Swapping side chains on a minibinder for an Acinetobacter isomerase

The target was 5-carboxymethyl-2-hydroxymuconate isomerase from Acinetobacter.

Target sequence: MPHLVIGYSRNIHNLSQEKLLKHVNHQLIATGLFQAKDLKSRIHKDEVFVIGDNDDTQGYIHAQLSVLSGRTEEQKQQLSQILLQALLSFKDYEAYTLSVQVCAEILEMPQNQYAKQSIQY

Starting binder sequence: SEEEKAALHFIAKIAKFGFKYLRDLVESGGLSNEELDKVEAVLRTFFAYLDKELDGFIKNSDDPSVREIAEILREQFQAHLNSILAKIAANPH

Folding the sequences together gives this model.
Amino acid sequence: MPHLVIGYSRNIHNLSQEKLLKHVNHQLIATGLFQAKDLKSRIHKDEVFVIGDNDDTQGYIHAQLSVLSGRTEEQKQQLSQILLQALLSFKDYEAYTLSVQVCAEILEMPQNQYAKQSIQY
Amino acid sequence: SEEEKAALHFIAKIAKFGFKYLRDLVESGGLSNEELDKVEAVLRTFFAYLDKELDGFIKNSDDPSVREIAEILREQFQAHLNSILAKIAANPH
Repeated sequence: MPHLVIGYSRNIHNLSQEKLLKHVNHQLIATGLFQAKDLKSRIHKDEVFVIGDNDDTQGYIHAQLSVLSGRTEEQKQQLSQILLQALLSFKDYEAYTLSVQVCAEILEMPQNQYAKQSIQY
Repeated sequence: SEEEKAALHFIAKIAKFGFKYLRDLVESGGLSNEELDKVEAVLRTFFAYLDKELDGFIKNSDDPSVREIAEILREQFQAHLNSILAKIAANPH
């Protein structure tokens, strides 16, 4: 752990998925709060989505960062802001006239409920 | 061409300002039914102008990426039209 999941609405066009993941990973690693080798990140394009009462003038980019328990509430709040700024600073996509909601959240996993083992092949 | 793409981005910028202005007028809550009718007429005229410009790019451009941008903008402009029309219909009168 940590794990990063990014989802975005399909009406955001030409988004460079790998570039966004690298951009966000770089900024998360720069915090010094994680070992770089442990950060695993993935992204999905949401083909079916609804905003409000079917408001097609909006889109979203949403990131969830899962971290192990033991961090303070202030540290988690700081991480949510860092994640939000990482998303906001990424511009390699086309939204044209959309209003895009950019959202970041921190999810906490209890340390004794997360299992991991590396396999060397 | 890059010139065509620049023109489409300019059209998108104009559309963004125009739809925002008309939406803000409707959402102000201070317009009479007669004034809302005039706003709707302006909105529909503005949309028709924008749609005609996009149709020109869709039909006449040899650049597939230009046609794709124009199609995306057409869809978005339709969404703005529909959203503002719904707000007009929902206004108290």

All structures and effects on binding here were computed predictions, not measurements.

The first trial was L73F+F77H, on the binder's third helix. Leu73 rested against the target's Tyr96, and Phe77 grazed its Thr97. According to the prediction, the pair made the binder far worse at holding the target, so the starting sequence remained the working design. The variant could not be placed reliably on the target. A rigid ring at 73 may have crowded the tyrosine, but either swap could have been responsible.

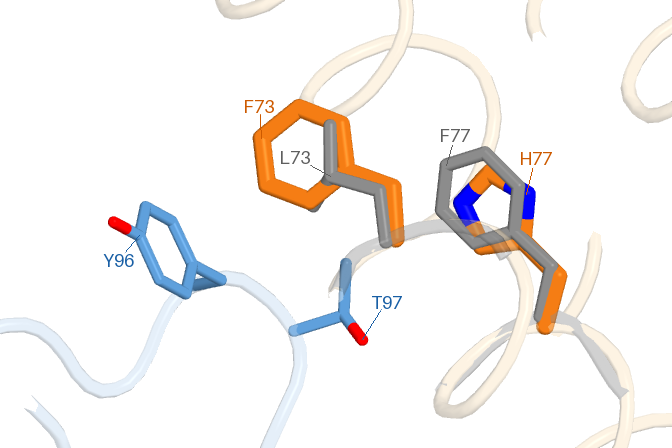
L73F+F77H beside the target's Tyr96 and Thr97, with old side chains in gray, new ones in orange and target residues in blue. Dashes in these pictures mark polar contacts in a single prediction; the text follows the consensus of the predictions, so the two can differ.

Next came A12R+F77Y. Ala12, on the first helix, and Phe77 both lightly touched the target's Thr97. Benchmarked against the working design, the variant ranked lower for predicted binding and was dropped. Tyr77 settled against Thr97, and Arg12 brushed the target's Tyr96. However, the binder's His9 left Tyr96, and its Gln76 lost a hydrogen bond to the backbone of the target's Ala95. The larger side chains may have nudged this target loop out of position.

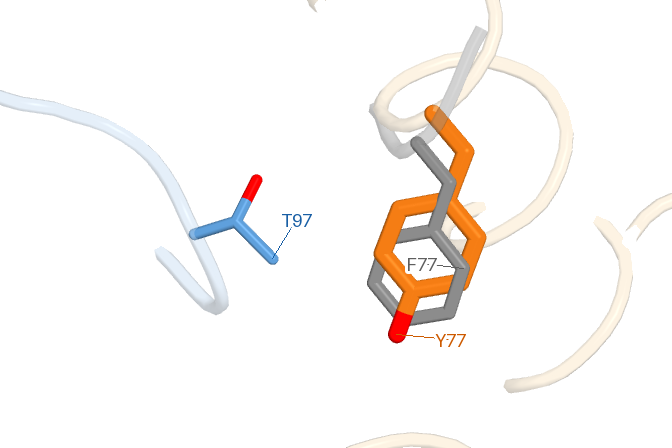
F77Y beside the target's Thr97.

R23G removed a first-helix side chain that only skimmed the target's Thr57. The variant showed essentially unchanged predicted binding and was not adopted. Gly23 made no lasting contact, which suggested that the arginine's light touch had contributed little.

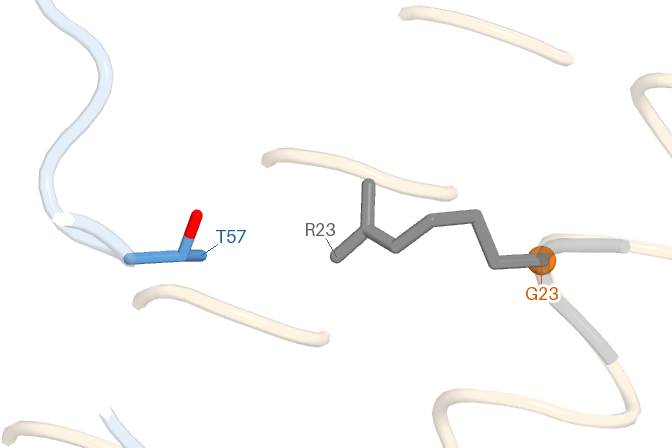
R23G near the target's Thr57.

A12Y+L73I changed the alanine at the edge of the target's Thr97 and the leucine against its Tyr96. Predicted binding was far weaker, and the pair was discarded. No dependable bound structure emerged. Isoleucine branches closer to the backbone than leucine and might have fitted differently, while tyrosine needs much more room than alanine. The two effects could not be separated.

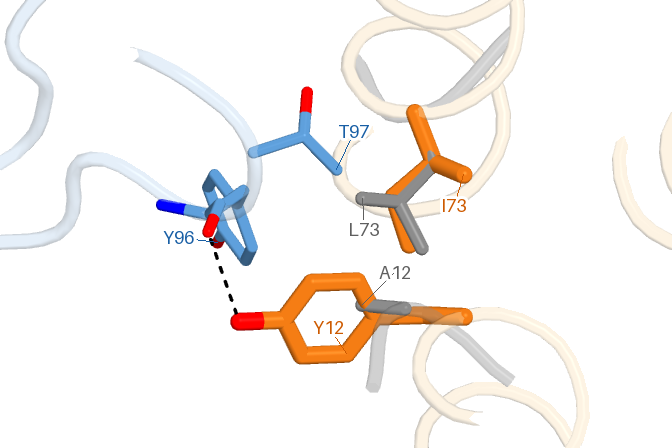
A12Y+L73I beside the target's Tyr96 and Thr97.

L73G stripped away the side chain lying against the target's Tyr96. This was predicted to leave a far weaker binder, so Leu73 stayed. Again the complex could not be modelled with confidence, but here a single swap was responsible. Glycine offers no nonpolar side chain for the ring to rest on and tends to destabilize helices, and either could have mattered.

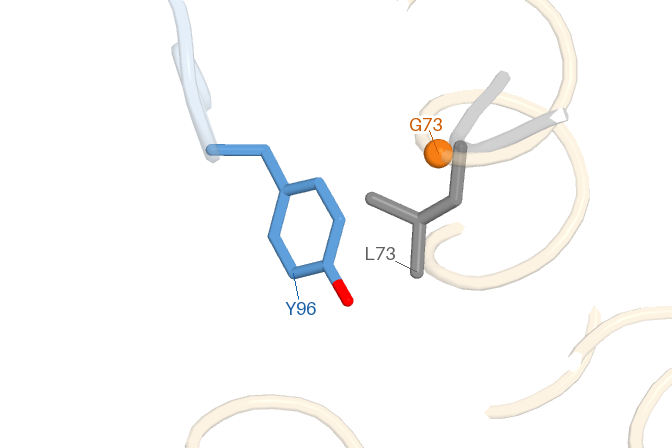
L73G beside the target's Tyr96.

In F17E+S83N, Phe17 on the first helix had no regular contact with the target, while Ser83 on the third just reached the target's Thr57. The prediction had the binder holding the target better, and this variant became the working design. Asn83 lay more fully against Thr57, and Glu17 stayed clear of the target. A slightly longer polar side chain plausibly suited this polar loop, although the swap at 17 could also have contributed.

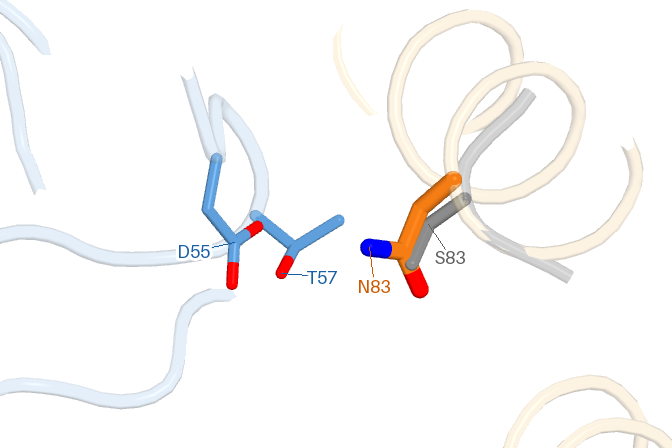
S83N beside the target's Asp55 and Thr57.

A79V enlarged a third-helix residue that sat against the target's Asp56. Compared with the working design, it ranked about equally for predicted binding, and alanine was retained. Val79 touched Thr57 as well as Asp56. There seemed to be room for valine, but extra nonpolar surface beside these polar target residues apparently earned little.

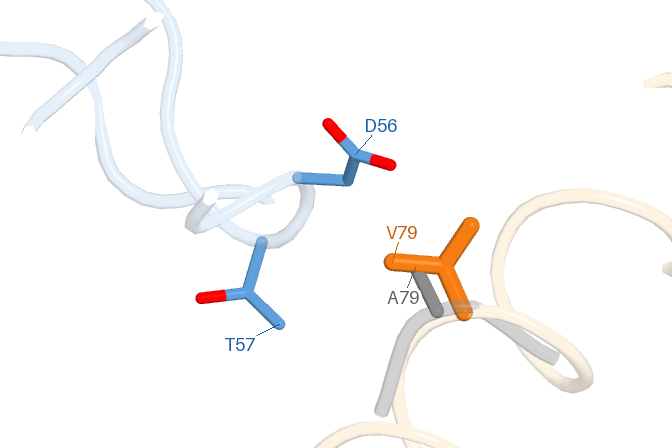
A79V beside the target's Asp56 and Thr57.

A12P+R23K altered two first-helix residues that grazed the target's Thr97 and Thr57, respectively. The variant showed poorer predicted binding and was set aside. Pro12 still brushed Thr97, while Lys23 made no persistent contact. Since removing the arginine had earlier mattered little, proline was the likelier cause. It cannot donate the backbone hydrogen bond that a helix needs.

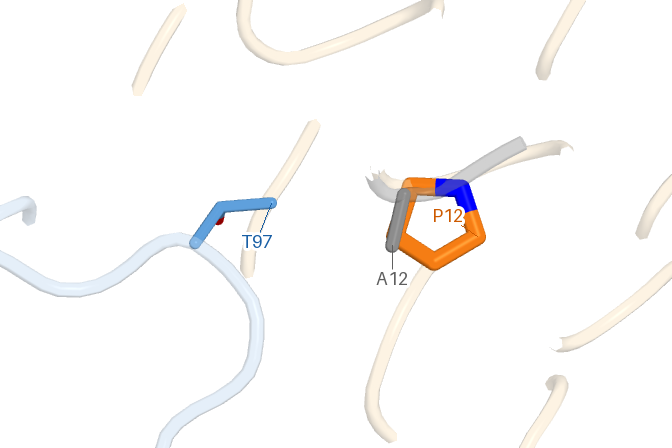
A12P beside the target's Thr97.

A12F+I69F paired the alanine bordering the target's Thr97 with a third-helix isoleucine that leaned on its Tyr96. Binding after these swaps was computed to be far weaker, and neither was kept. Phe12 pressed against both Tyr96 and Thr97, and Phe69 still met Tyr96. More contact thus did not mean a better fit. Two new rings around the same tyrosine may have crowded it.

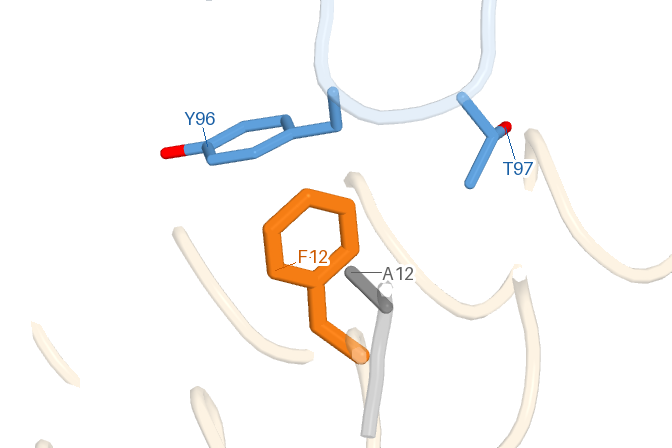
A12F beside the target's Tyr96 and Thr97.

K20N+K38A replaced lysines on the first and second helices, neither in steady contact with the target. The swaps were expected to make a stronger binder, and both joined the working design. Asn20 and Ala38 did not engage the target either, so contacts did not explain the gain. Reduced positive charge or alanine's preference for helices might have helped.

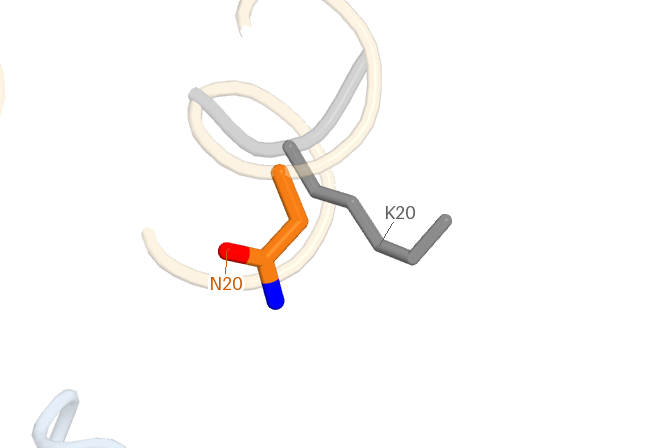
K20N, with no target residue close enough to draw.

S1G changed the binder's first residue, which lay in a loop and had no stable target contact. By the prediction, the binder was about as good at holding the target as before, and serine stayed. Gly1 was equally uninvolved, as might be expected of a loose chain end.

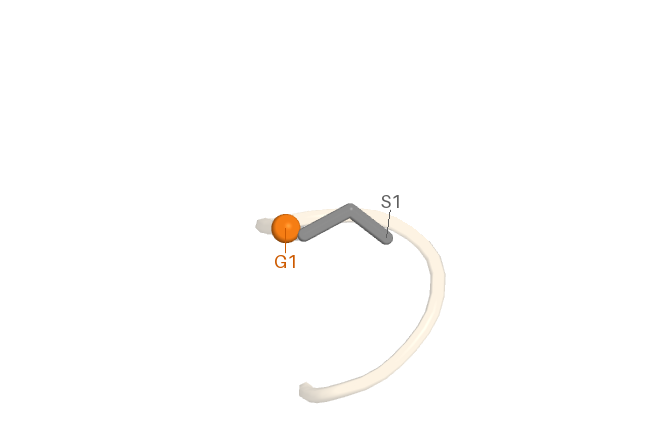
S1G, with no target residue close enough to draw.

R23M+L73Q replaced the arginine skimming the target's Thr57 and the leucine against its Tyr96. Set against the working design, the variant ranked far lower for predicted binding and was rejected. Met23 made no lasting contact, and Gln73 still lay against Tyr96. The binder's His9 and Lys16 gained hydrogen bonds to the target's Glu94 and Leu98 backbone, respectively, but its Asn83 left Thr57. The polar amide at 73 was the likelier problem. Together with the earlier variants there, it suggested that both leucine's shape and its nonpolar surface mattered.

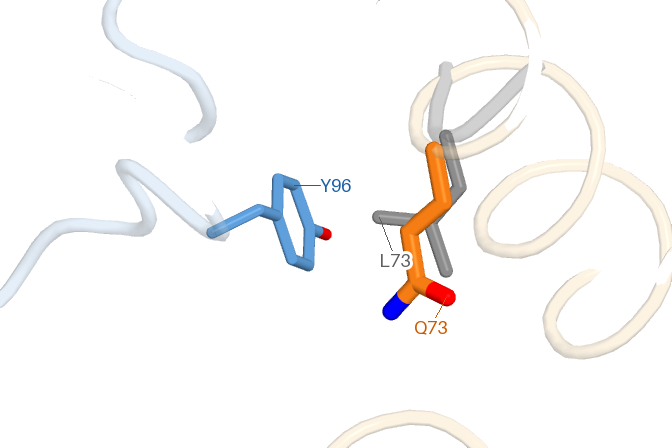
L73Q beside the target's Tyr96.

In K16V+I72L, the first helix's Lys16 had rested on the target's Thr97, and the third helix's Ile72 had spanned its His13 and Tyr96. The variant showed far poorer predicted binding and was not carried forward. Val16 still met Thr97, but Leu72 touched only His13. Isoleucine's shape may have been needed to fit between the two target rings, though valine's shorter reach and poorer helix preference could also have hurt.

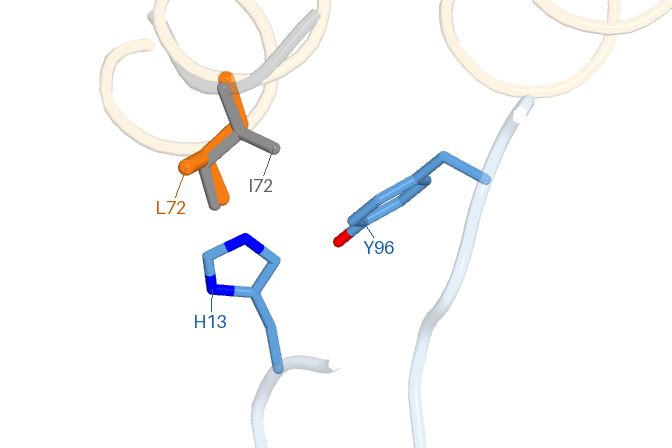
I72L beside the target's His13 and Tyr96.

L54V shortened a second-helix residue with no regular target contact. Modelled binding after the swap was stronger, and it entered the working design. Val54 also stayed away from the target, so the contacts offered no explanation. A subtle change in how the binder's helices fitted together was one possibility.

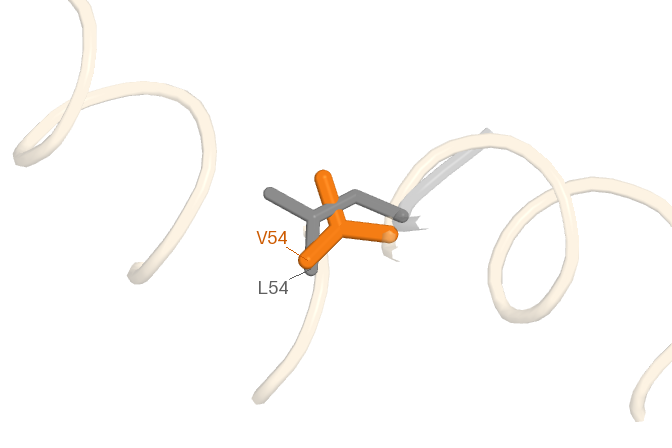
L54V, with no target residue close enough to draw.

Q76R changed a third-helix glutamine that hydrogen-bonded to the backbone of the target's Ala95 and Thr97 and to the Thr97 side chain, while lying against Leu98. Swapping in arginine was predicted to leave a far weaker binder, so glutamine remained. Arg76 kept the Leu98 contact but bonded instead to the target's His13 and the backbone of its Asn11 and Tyr96. The binder's His9 and Phe77 lost their hold on Tyr96 and Thr97, respectively. Glutamine's amide both donates and accepts hydrogen bonds, whereas arginine's longer side chain only donates, and it probably could not hold the loop in the same arrangement.

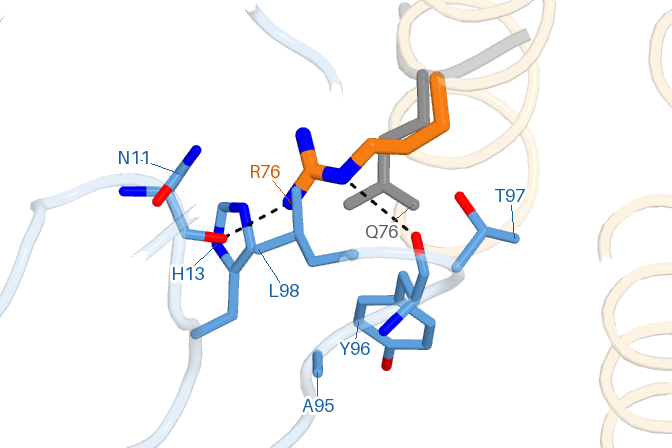
Q76R among the target's Asn11, His13, Ala95, Tyr96, Thr97 and Leu98.

I72W+A79L enlarged the isoleucine against the target's His13 and Tyr96 and the alanine against its Asp56. The prediction made this binder far worse at holding the target, and the working design stood. Trp72 kept the old contacts and reached the target's Asn11, while Leu79 stayed on Asp56. The binder's His9 and Ala12 also came to rest on the target's Glu94 and Tyr96, respectively. As with leucine at 72, a changed shape may have spoiled the fit despite these additions, but a bulky nonpolar residue beside aspartate could have shared the blame.

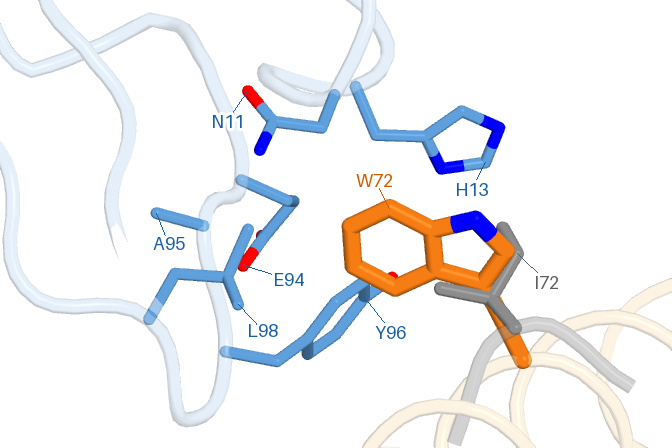
I72W among the target's Asn11, His13, Tyr96 and neighboring residues.

R23H+I69Y replaced the arginine grazing the target's Thr57 and the isoleucine leaning on its Tyr96. The variant ranked far below the working design for predicted binding and was dropped. His23 made no steady contact. Tyr69 still met Tyr96, but the binder's His9 lost that tyrosine and its Phe77 lost Thr97. Given the tolerance at 23 and the earlier result with phenylalanine at 69, a ring here probably displaced the loop.

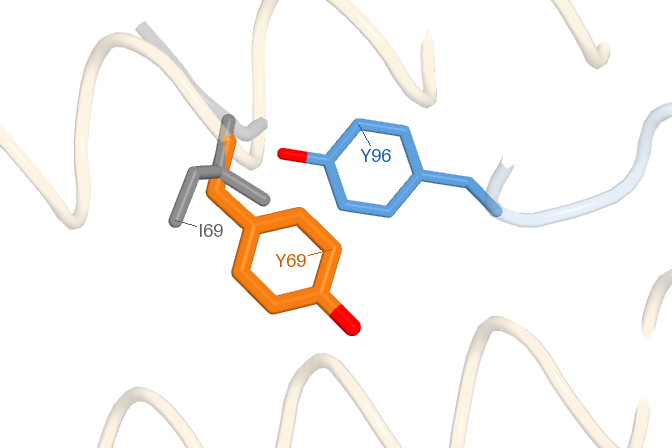
I69Y beside the target's Tyr96.

The best design overall therefore carried F17E+K20N+K38A+L54V+S83N. It ranked far above the start for predicted binding, and its interface was modelled with confidence.

Final binder sequence: SEEEKAALHFIAKIAKEGFNYLRDLVESGGLSNEELDAVEAVLRTFFAYLDKEVDGFIKNSDDPSVREIAEILREQFQAHLNNILAKIAANPH

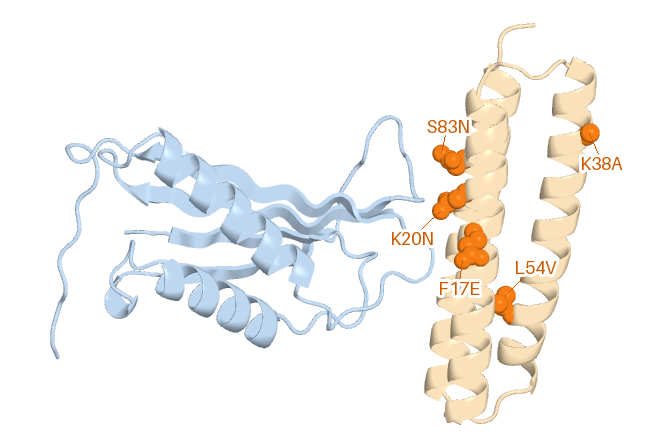
The final complex, with the target in pale blue, the binder in pale orange and the side chains that differ from the start as orange spheres.

For this target, the predictions favored a close fit to the loop from Glu94 to Leu98. Its Tyr96 was best served by aliphatic side chains on the binder: Ile69, Leu73 and Ile72, which also met the target's His13. The binder's His9 rested on the same tyrosine and hydrogen-bonded to Glu94. Polar binder residues held the rest of the loop, with Gln76 bonding to the Ala95 backbone and both Gln76 and His80 bonding to the backbone and side chain of Thr97. The binder's Lys16 and Phe77 flanked that threonine. At the target's Asp56 and Thr57, the favored arrangement was a small residue at binder position 79, with His80 and Asn83 against the threonine.

The predictions argued against glycine at binder position 73 and arginine at 76. Less directly, since these came in paired swaps, they also disfavored rings at 69, other shapes or polarity at 72 and 73, and bulk or proline at 12. Added contacts alone were a poor guide. Every predicted gain came from leaving the central contact residues intact and changing the rim or positions away from the target.